The starting design was an antibody Fv modelled against a bacteriophage protein, or possibly one domain of it.

Target sequence: MEISNDILEKLKNRLHILDEESDENLIEMIVSSIVKLKNTCGEFDINSNEQARELVFERVRYIYNDVLEHFERNFAREITDLQMRLFFESSEENEETKSDV

Starting design: VH: QVELVQSGAEVKKPGESLKISCKGSGYSFTDNVVGWVRQAPGKGLEWMGIILPSDSRIRYSPSFQGQVTISADKSISTAYLQWSSLKASDTAMYYCATDQEGIFSLAYWGQGTLVTVSS VL: DIALTQPASVSGSPGQSITISCTGTSSDVFRNDLVSWYQQHPGKAPKLMIYDASKRPSGVSNRFSGSKSGNTASLTISGLQAEDEADYYCSSIVLRHGQIVFGGGTKLTVL

This is the structural model for those sequences.
């Protein structure tokens, strides 16, 4: 999974990180957070889904500040909101493919 | 506390219309889904459909698409399940259920509405 | 064609452990961890026992545990008690199809 420079720069701006020394670690945190949130909430594209991207960035912030164990509790509503959105969006996609079956 | 209260039992004849209700309290009704689940006598649970009251987005099970209408009136925190023409095979217990913050699942259930359709 | 298969019945003695299986008919069924287990006593509404494959809601005994591997979810009840006698349903939110699916149910008898 490749993370665009745009995504990395948006994250760094959010975290107020000015140097490049953390870039490799931040990318790893982004990737792990995308994987975790897809497993919890369903498929999304971080480049186009702002709701999912905000949750990814918040999870990275929790990793970065060594408080990851609090993330799911503190963002339970936002996680549920994303699950609901992706559920209803998936139905629209599947409705299109259902016409072939 | 989260509570779903359903309308009372119904005894109907084939061909009659029916609308049953599910009133939620103790949580944000508009921010949570309401699902409808059918259980025919002696049978298992069947998902019928789900509505998000905030914007009235609905998904139906393929088995119930076109067979029932799901709706909600968020001003009174109430969801509805509606038939235009009942069949004897619609005899069942009907449950509404809602999710919980942090749990995308049917976490809280109403007491059920028994619908009996017979001549 | 999306379905969840459970055994019709299982039994165990007080104090023992039992496991109820739930197998999906396709790889799409358990692609995400959105798997739940419900307990239903006669004449009662279902009660959520497990969500997200393995998590317990507040107020559910730690005797109930869930897991998922491949296309099979499992509910394990340890230290069986008489009040565990009930019907148990697995359920999945199938995000690819925008559906919620229930298994056929398993009757647990405590002997």
């Amino acid at each position: 999974m490749e993370i665009s420079n745009d995504i990395l720069e948006k994250l760094k701006n959010r975290l107020h990180i000015l140097d490049e020394e953390s870039d490799e670690n931040l990318i790893e945190m982004i990737v792990s957070s995308i994987v975790k949130l897809k497993n919890t909430c369903g498929e999304f594209d971080i480049n186009s889904n702002e709701q999912a991207r905000e949750l990814v960035f918040e999870r990275v912030r929790y990793i970065y500040n060594d408080v990851l164990e609090h993330f799911e509790r503190n963002f339970a509503r936002e996680i549920t909101d994303l699950q609901m959105r992706l559920f209803f969006e998936s139905s629209e996609e599947n409705e299109e493919t259902k016409s072939d079956v | 506390q989260v509570e779903l209260v359903q309308s009372g039992a119904e005894v109907k004849k084939p061909g009659e219309s029916l609308k049953i209700s599910c009133k939620g309290s103790g949580y944000s009704f508009t921010d949570n889904v309401v699902g409808w689940v059918r259980q025919a006598p002696g049978k298992g649970l069947e998902w019928m459909g789900i509505i998000l009251p905030s914007d009235s987005r609905i998904r139906y099970s393929p088995s119930f698409q076109g067979q029932v209408t799901i709706s909600a009136d968020k001003s009174i925190s109430t969801a509805y399940l509606q038939w235009s023409s009942l069949k004897a095979s619609d005899t069942a217990m009907y449950y509404c259920a809602t999710d919980q913050e942090g749990i995308f699942s049917l976490a809280y259930w109403g007491q059920g509405t028994l619908v009996t359709v017979s001549s | 064609d999306i379905a969840l298969t459970q055994p019709a019945s299982v039994s165990g003695s007080p104090g023992q452990s039992i496991t109820i299986s739930c197998t999906g008919t396709s790889s799409d069924v358990f692609r995400n961890d959105l798997v739940s287990w419900y307990q239903q006593h006669p004449g009662k509404a279902p009660k959520l026992m497990i969500y997200d494959a393995s998590k317990r809601p507040s107020g559910v005994s730690n005797r109930f545990s869930g897991s998922k591997s491949g296309n099979t979810a499992s509910l394990t009840i340890s230290g069986l008690q008489a009040e565990d006698e009930a019907d148990y349903y697995c359920s999945s939110i199938v995000l690819r199809h925008g559906q919620i699916v229930f298994g056929g149910g398993t009757k647990l008898t405590v002997l």

These structures and effects all came from computer prediction, and binding was never measured. Numbering runs sequentially along each chain rather than by an antibody scheme. Binder residues are marked VH or VL, and unmarked residues belong to the target.

The Fv sat on a hydrophobic helix face formed by M84, F87 and F88. VH W47, VH R59, VH F104, VL I93, VL L95 and VL I100 surrounded F87, while VH I50, VH L52, VH R57 and VH R59 lay against F88. M84 met VH V33, VH L52 and VH F104, and hydrogen bonds reached S90, S91 and N94. This design was the first parent sequence, to be replaced whenever a mutant improved on it.

The first mutant, VH V33->M / VL G98->T, left predicted affinity about the same. Threonine rested against F87 and S90, where glycine had only grazed F87, but methionine made less contact with M84 than valine had. VH W47 and VL I100 also came away from F87, so gains and losses may have cancelled.

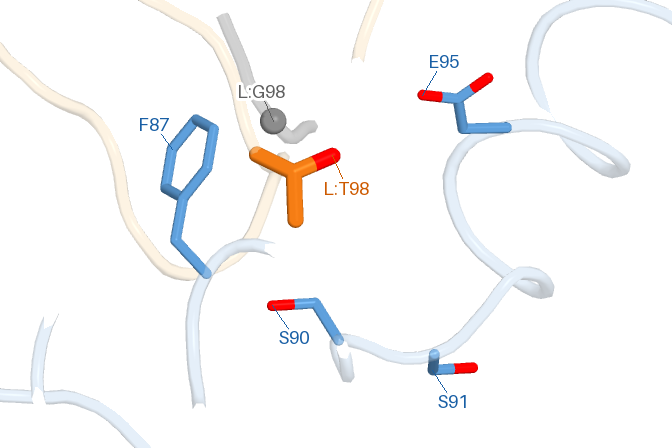
VL G98->T is shown with the old residue in gray, the new one in orange and target F87, S90, S91 and E95 in blue. Throughout, dashed lines are the polar contacts of just the one model drawn; the text counts only contacts that most of the models share.

With VL L34->T / VL L95->I, predicted affinity held steady. In CDR-L3, isoleucine kept leucine's contacts and added Q83 and L86, while the CDR-L1 threonine only brushed Q83. The pose shifted, and the extra contacts brought no evident benefit.

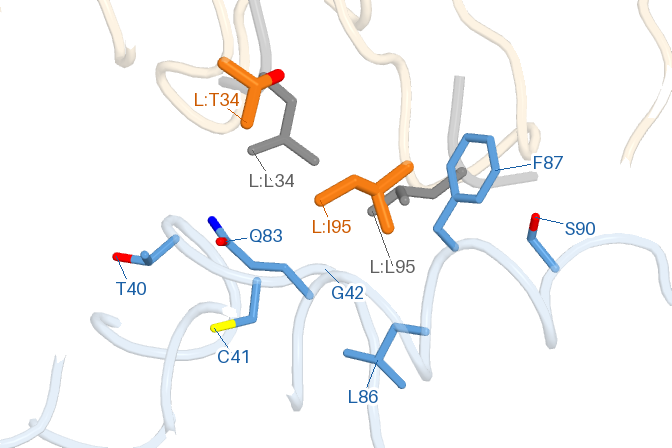
VL L95->I and VL L34->T appear with target T40, C41, Q83, L86, F87 and S90.

VH D31->W / VH R57->F / VH G102->Q decreased predicted affinity sharply. Of the original residues, only VH R57 in CDR-H2 had a steady partner, F88. The mutant could not be placed reliably, leaving it unclear whether the trouble lay there or in the bulk added elsewhere.

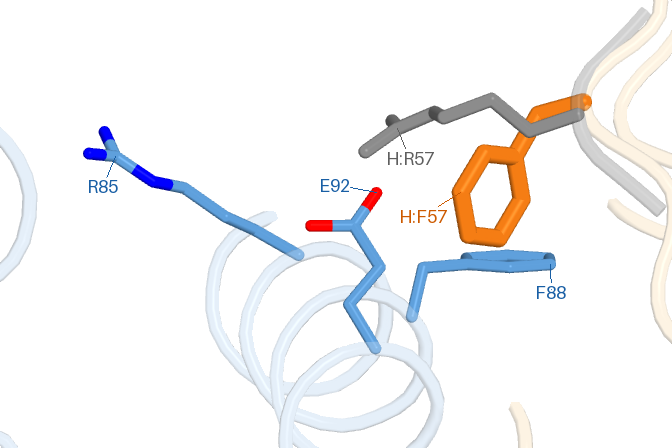
VH R57->F is laid onto the parent's pose beside target R85, F88 and E92.

For VH F104->Y / VL G98->A, predicted affinity decreased. The CDR-H3 phenylalanine had packed against M84 and F87, whereas tyrosine merely skimmed C41 and Q83 in a shifted pose. Alanine gained contact with F87, but VL L95 lost it. A hydroxyl is costly to bury without a partner, which may explain the ring's departure from the hydrophobic patch.

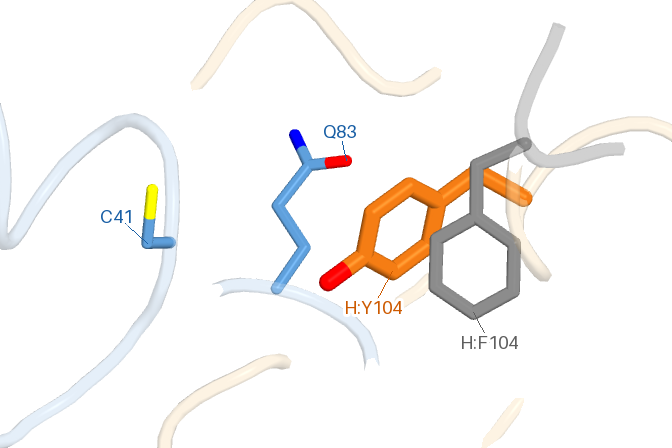
VH F104->Y is shown near target C41 and Q83, with the old binder laid onto the new pose.

The pair VH I50->Y / VH L52->M brought a large decrease in predicted affinity. Both original CDR-H2 residues had touched F88, and the leucine also met M84. No dependable pose emerged, so crowding by the larger tyrosine is only a possibility.

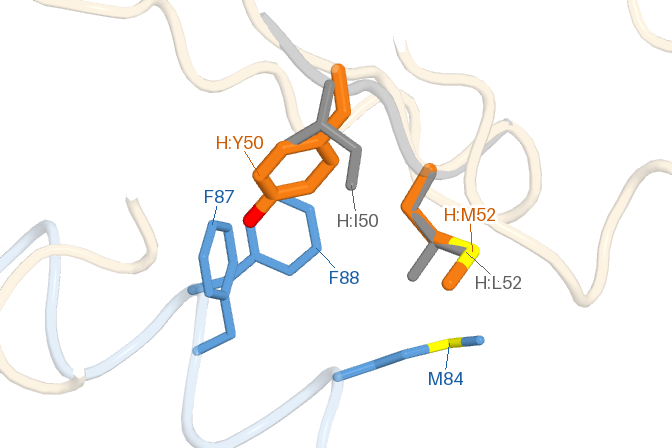
VH I50->Y and VH L52->M are overlaid on the parent's pose with target M84, F87 and F88.

VH E101->D / VL R96->N / VL Q99->R increased predicted affinity and became the parent sequence. VL R96 had made a backbone hydrogen bond to N94, while the asparagine lay against E43 instead. Elsewhere, VL R31 formed a salt bridge with E43 and VL L95 reached Q83. The other two swapped positions made little or no contact before or after, suggesting that the new hold on E43 mattered, although no swap was tested alone.

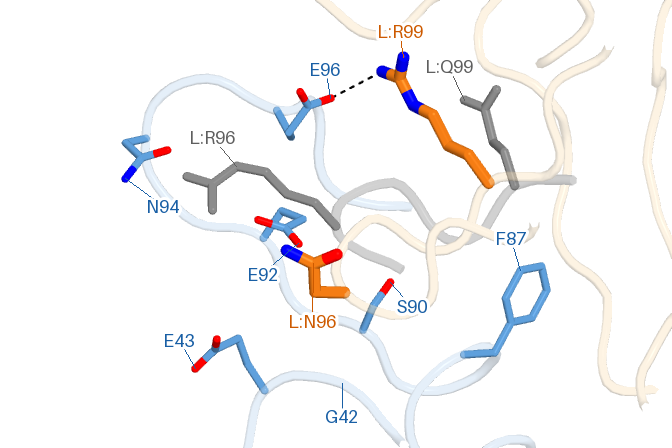
VL R96->N and VL Q99->R appear with target G42, E43, F87, S90, E92 and N94.

On this new parent sequence, VH L52->I / VH R57->G / VL R99->I decreased predicted affinity. The VH isoleucine preserved contact with M84 and F88, and the VL isoleucine stayed at the fringe of F87. Glycine, however, gave up most of arginine's contact with F88, and VH F104 left F87 as the pose moved. Poorer cover of both target rings plausibly explains the loss.

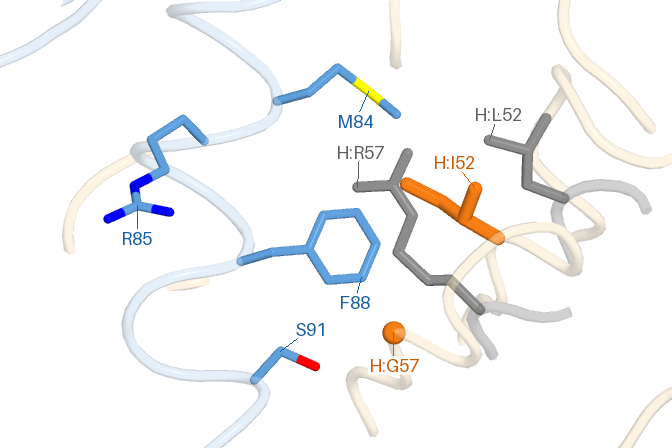
VH L52->I and VH R57->G are shown beside target M84, R85, F88 and S91.

With VH R57->G / VL I93->Y / VL H97->K, predicted affinity fell steeply. The swaps removed a side chain from F88, put a bulky ring where isoleucine had met F87, and altered a light contact with S90 and E92. Disturbing both aromatic sites may have been too much, but there was no trustworthy pose to check.

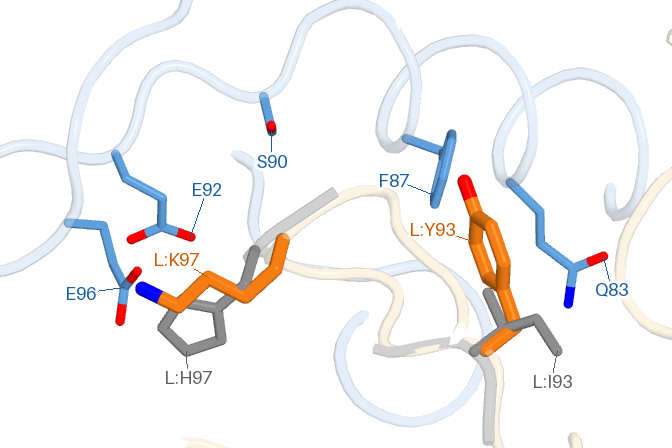
VL I93->Y and VL H97->K are laid onto the parent's pose near target Q83, F87, S90 and E92.

Next came VH R57->K / VL L95->P / VL N96->I, and predicted affinity decreased greatly. Lysine still lay against F88, but CDR-L3 changed partners in a shifted pose. Proline met G42 in place of leucine's C41, Q83 and F87, and isoleucine lost asparagine's contact with E43. Proline's short reach and constrained backbone may have kept the loop from spanning these two parts of the target.

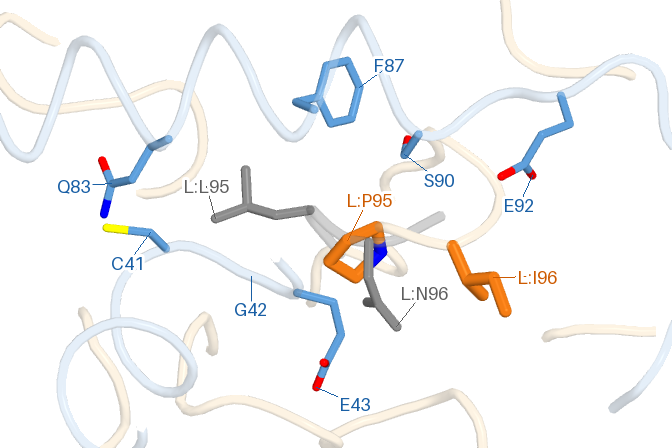
VL L95->P and VL N96->I appear with target C41, G42, E43, Q83 and F87.

For VL D28->E / VL I93->V, predicted affinity increased, and both swaps were carried forward. Valine kept isoleucine's contact with F87, while neither acidic residue in CDR-L1 steadily touched the target. VL N96 gained a hydrogen bond to the backbone of E43. The smaller valine may have let CDR-L3 settle, though an indirect effect of the glutamate is also possible.

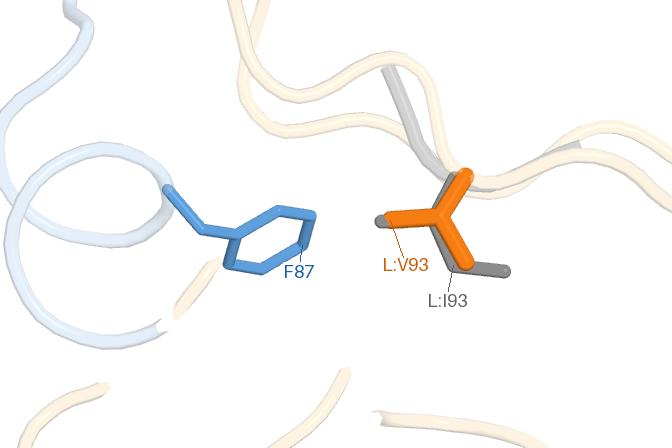
VL I93->V is shown against target F87.

VH I58->V / VL G98->V produced a large decrease in predicted affinity. The isoleucine had only grazed F88, but the glycine by now made a backbone hydrogen bond to S90. Valine might have strained that turn, although no reliable pose was available to show it. Threonine had been tolerated there in the first mutant, so any need for glycine probably depended on the surrounding loop.

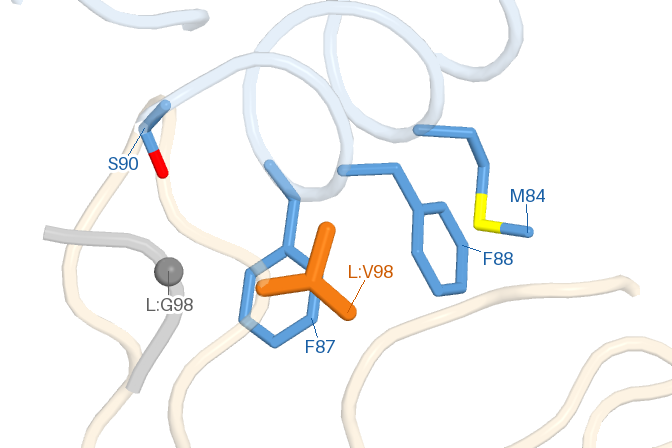
VL G98->V is overlaid on the parent's pose with target M84, F87, F88 and S90.

After VH L52->F / VH R57->I, predicted affinity dropped far below that of the parent sequence. Both original side chains had lain against F88, with leucine also covering M84. The mutant's placement was too uncertain to interpret, but a short, branched isoleucine may be a poor substitute for arginine's long reach along a ring.

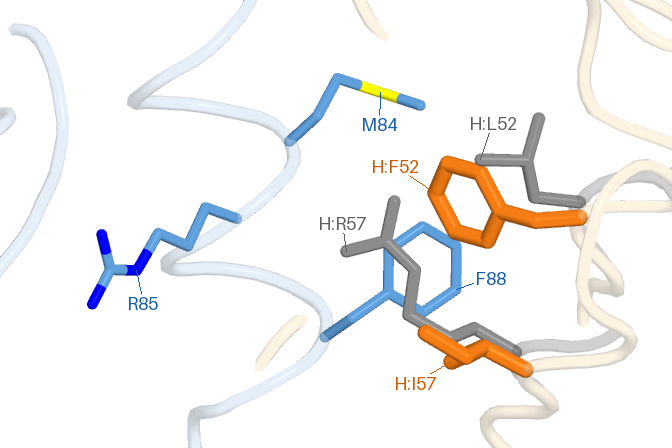
VH L52->F and VH R57->I are laid onto the parent's pose beside target M84, R85 and F88.

The mutant VH L52->K / VH F104->Q showed decreased predicted affinity. Lysine kept leucine's contacts with M84 and F88, presumably through its hydrocarbon stem. Glutamine lost phenylalanine's hold on M84 and F87 and only brushed T80 and Q83, while VH W47 also left F87. A new salt bridge from VH R57 to E89 apparently could not repay the lost hydrophobic packing.

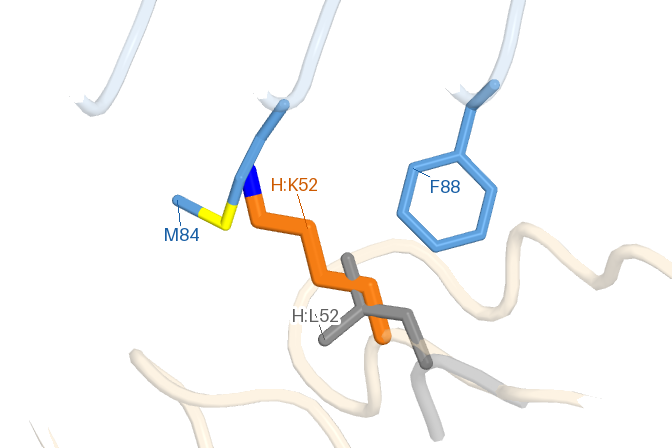
VH L52->K appears with target M84 and F88.

With VH G102->T / VL A53->V, predicted affinity increased, making this the parent sequence. Neither position had a steady target contact before or after. In CDR-L1, VL R31 gained packing against N39, and VL N32 traded contact with T40 for a hydrogen bond to the N39 backbone. The benefit seems indirect, and the contacts do not show which swap caused it.

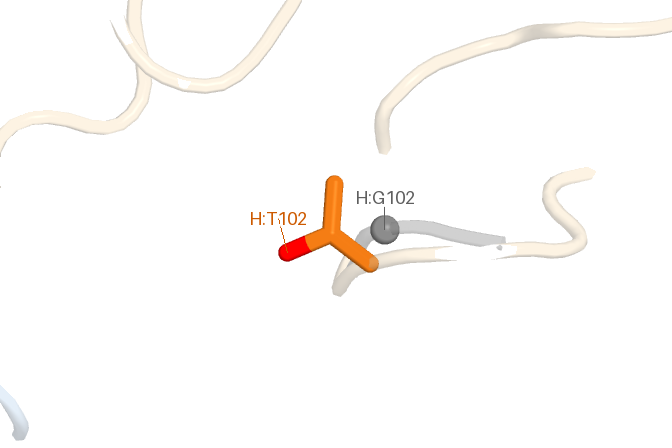
VH G102->T is shown with no target residue near enough to draw.

VH D99->N / VL H97->R made no appreciable difference to predicted affinity. The VH position remained without a steady partner. Arginine formed hydrogen bonds to the backbone of E92 and N94, where histidine had lightly touched S90, S91, E92 and T97. Such bonds at an interface's edge compete with water and may yield little.

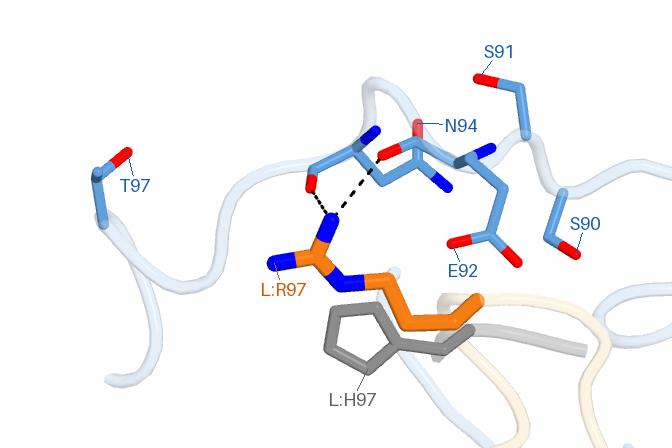
VL H97->R appears with target S90, S91, E92, N94 and T97.

For VH T30->A / VL H97->R, predicted affinity was essentially unchanged. Neither threonine nor alanine engaged the target, and this time arginine replaced histidine's loose contacts with a salt bridge to E92. Its different bonding in the two mutants suggests that it had no single preferred placement.

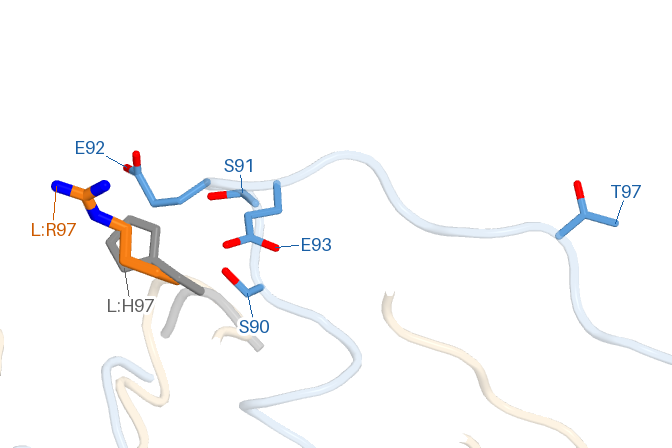
VL H97->R is shown among target S90, S91, E92, E93 and T97.

The swaps VH I50->T / VL R31->K decreased predicted affinity. Isoleucine had packed against both F87 and F88, whereas the smaller, more polar threonine scarcely reached F88. Lysine kept arginine's salt bridge with E43 and its packing against N39, but lost the hydrogen bond to N39. Either loss could have contributed.

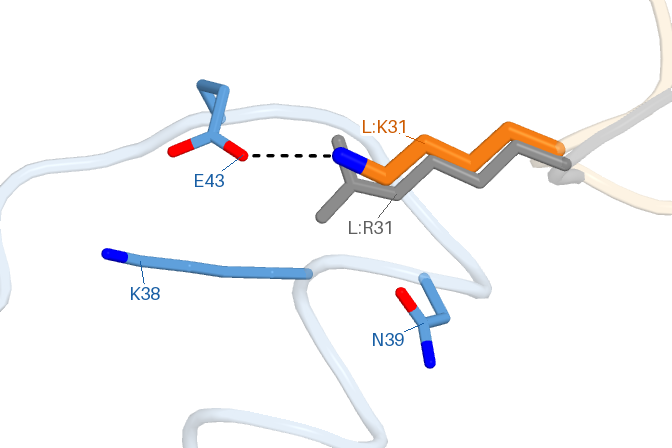
VL R31->K appears beside target K38, N39 and E43.

With VH L52->F / VL H97->R, predicted affinity stayed level. Phenylalanine covered M84 and F88 as leucine had, and arginine only skimmed S90 and N94. This tolerance of phenylalanine points toward VH R57->I, or the combination, as the problem in the earlier VH L52->F mutant, although the parent sequence had changed in between.

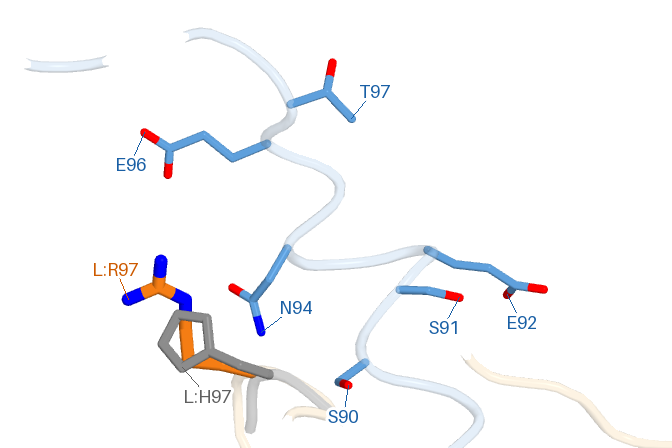
VL H97->R is shown with target S90, S91, E92, N94, E96 and T97.

The best design was therefore the parent sequence carrying VH E101->D / VH G102->T / VL D28->E / VL A53->V / VL I93->V / VL R96->N / VL Q99->R. Its predicted affinity was far above that of the starting design, and its interface was modelled with confidence.

Final design: VH: QVELVQSGAEVKKPGESLKISCKGSGYSFTDNVVGWVRQAPGKGLEWMGIILPSDSRIRYSPSFQGQVTISADKSISTAYLQWSSLKASDTAMYYCATDQDTIFSLAYWGQGTLVTVSS VL: DIALTQPASVSGSPGQSITISCTGTSSEVFRNDLVSWYQQHPGKAPKLMIYDVSKRPSGVSNRFSGSKSGNTASLTISGLQAEDEADYYCSSVVLNHGRIVFGGGTKLTVL

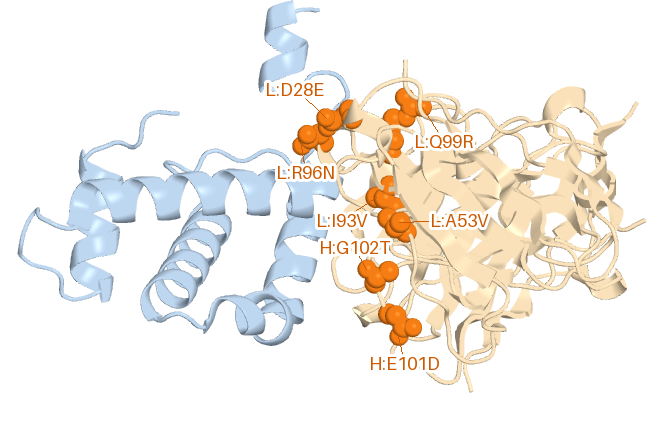
The whole final complex is shown with the target in pale blue, the binder in pale orange and the side chains that differ from the start as orange spheres.

Overall, the predictions favored a binder that kept M84, F87 and F88 covered. Around F87, this meant aromatic VH W47 and VH F104 with aliphatic VL V93, VL L95 and VL I100. Around F88, it meant hydrophobic VH I50 and the long side chains of VH R57 and VH R59. VH I103 and VH L52 covered M84, and the latter position also accepted phenylalanine.

Beside this core, the predictions favored polar contacts with the stretch from N39 to E43. VL R31 supplied both a salt bridge and a hydrogen bond, while VL N32 and VL N96 bonded to the target's backbone. VL L95 and VL G98 held S90 through their own backbones, and VL R99 paired with E92. Extra polar contacts from VL H97->R brought no evident gain.

The changes to avoid, going by the mutants with lower predicted affinity, were replacing VH R57, putting a more polar residue at VH I50 or VH F104, and introducing tyrosine at VL 93, proline at VL 95 or valine at VL 98. Each came with other swaps, so these cautions remain inferences. The favored designs preserved the hydrophobic core and made modest changes around it, often at positions with no steady target contact.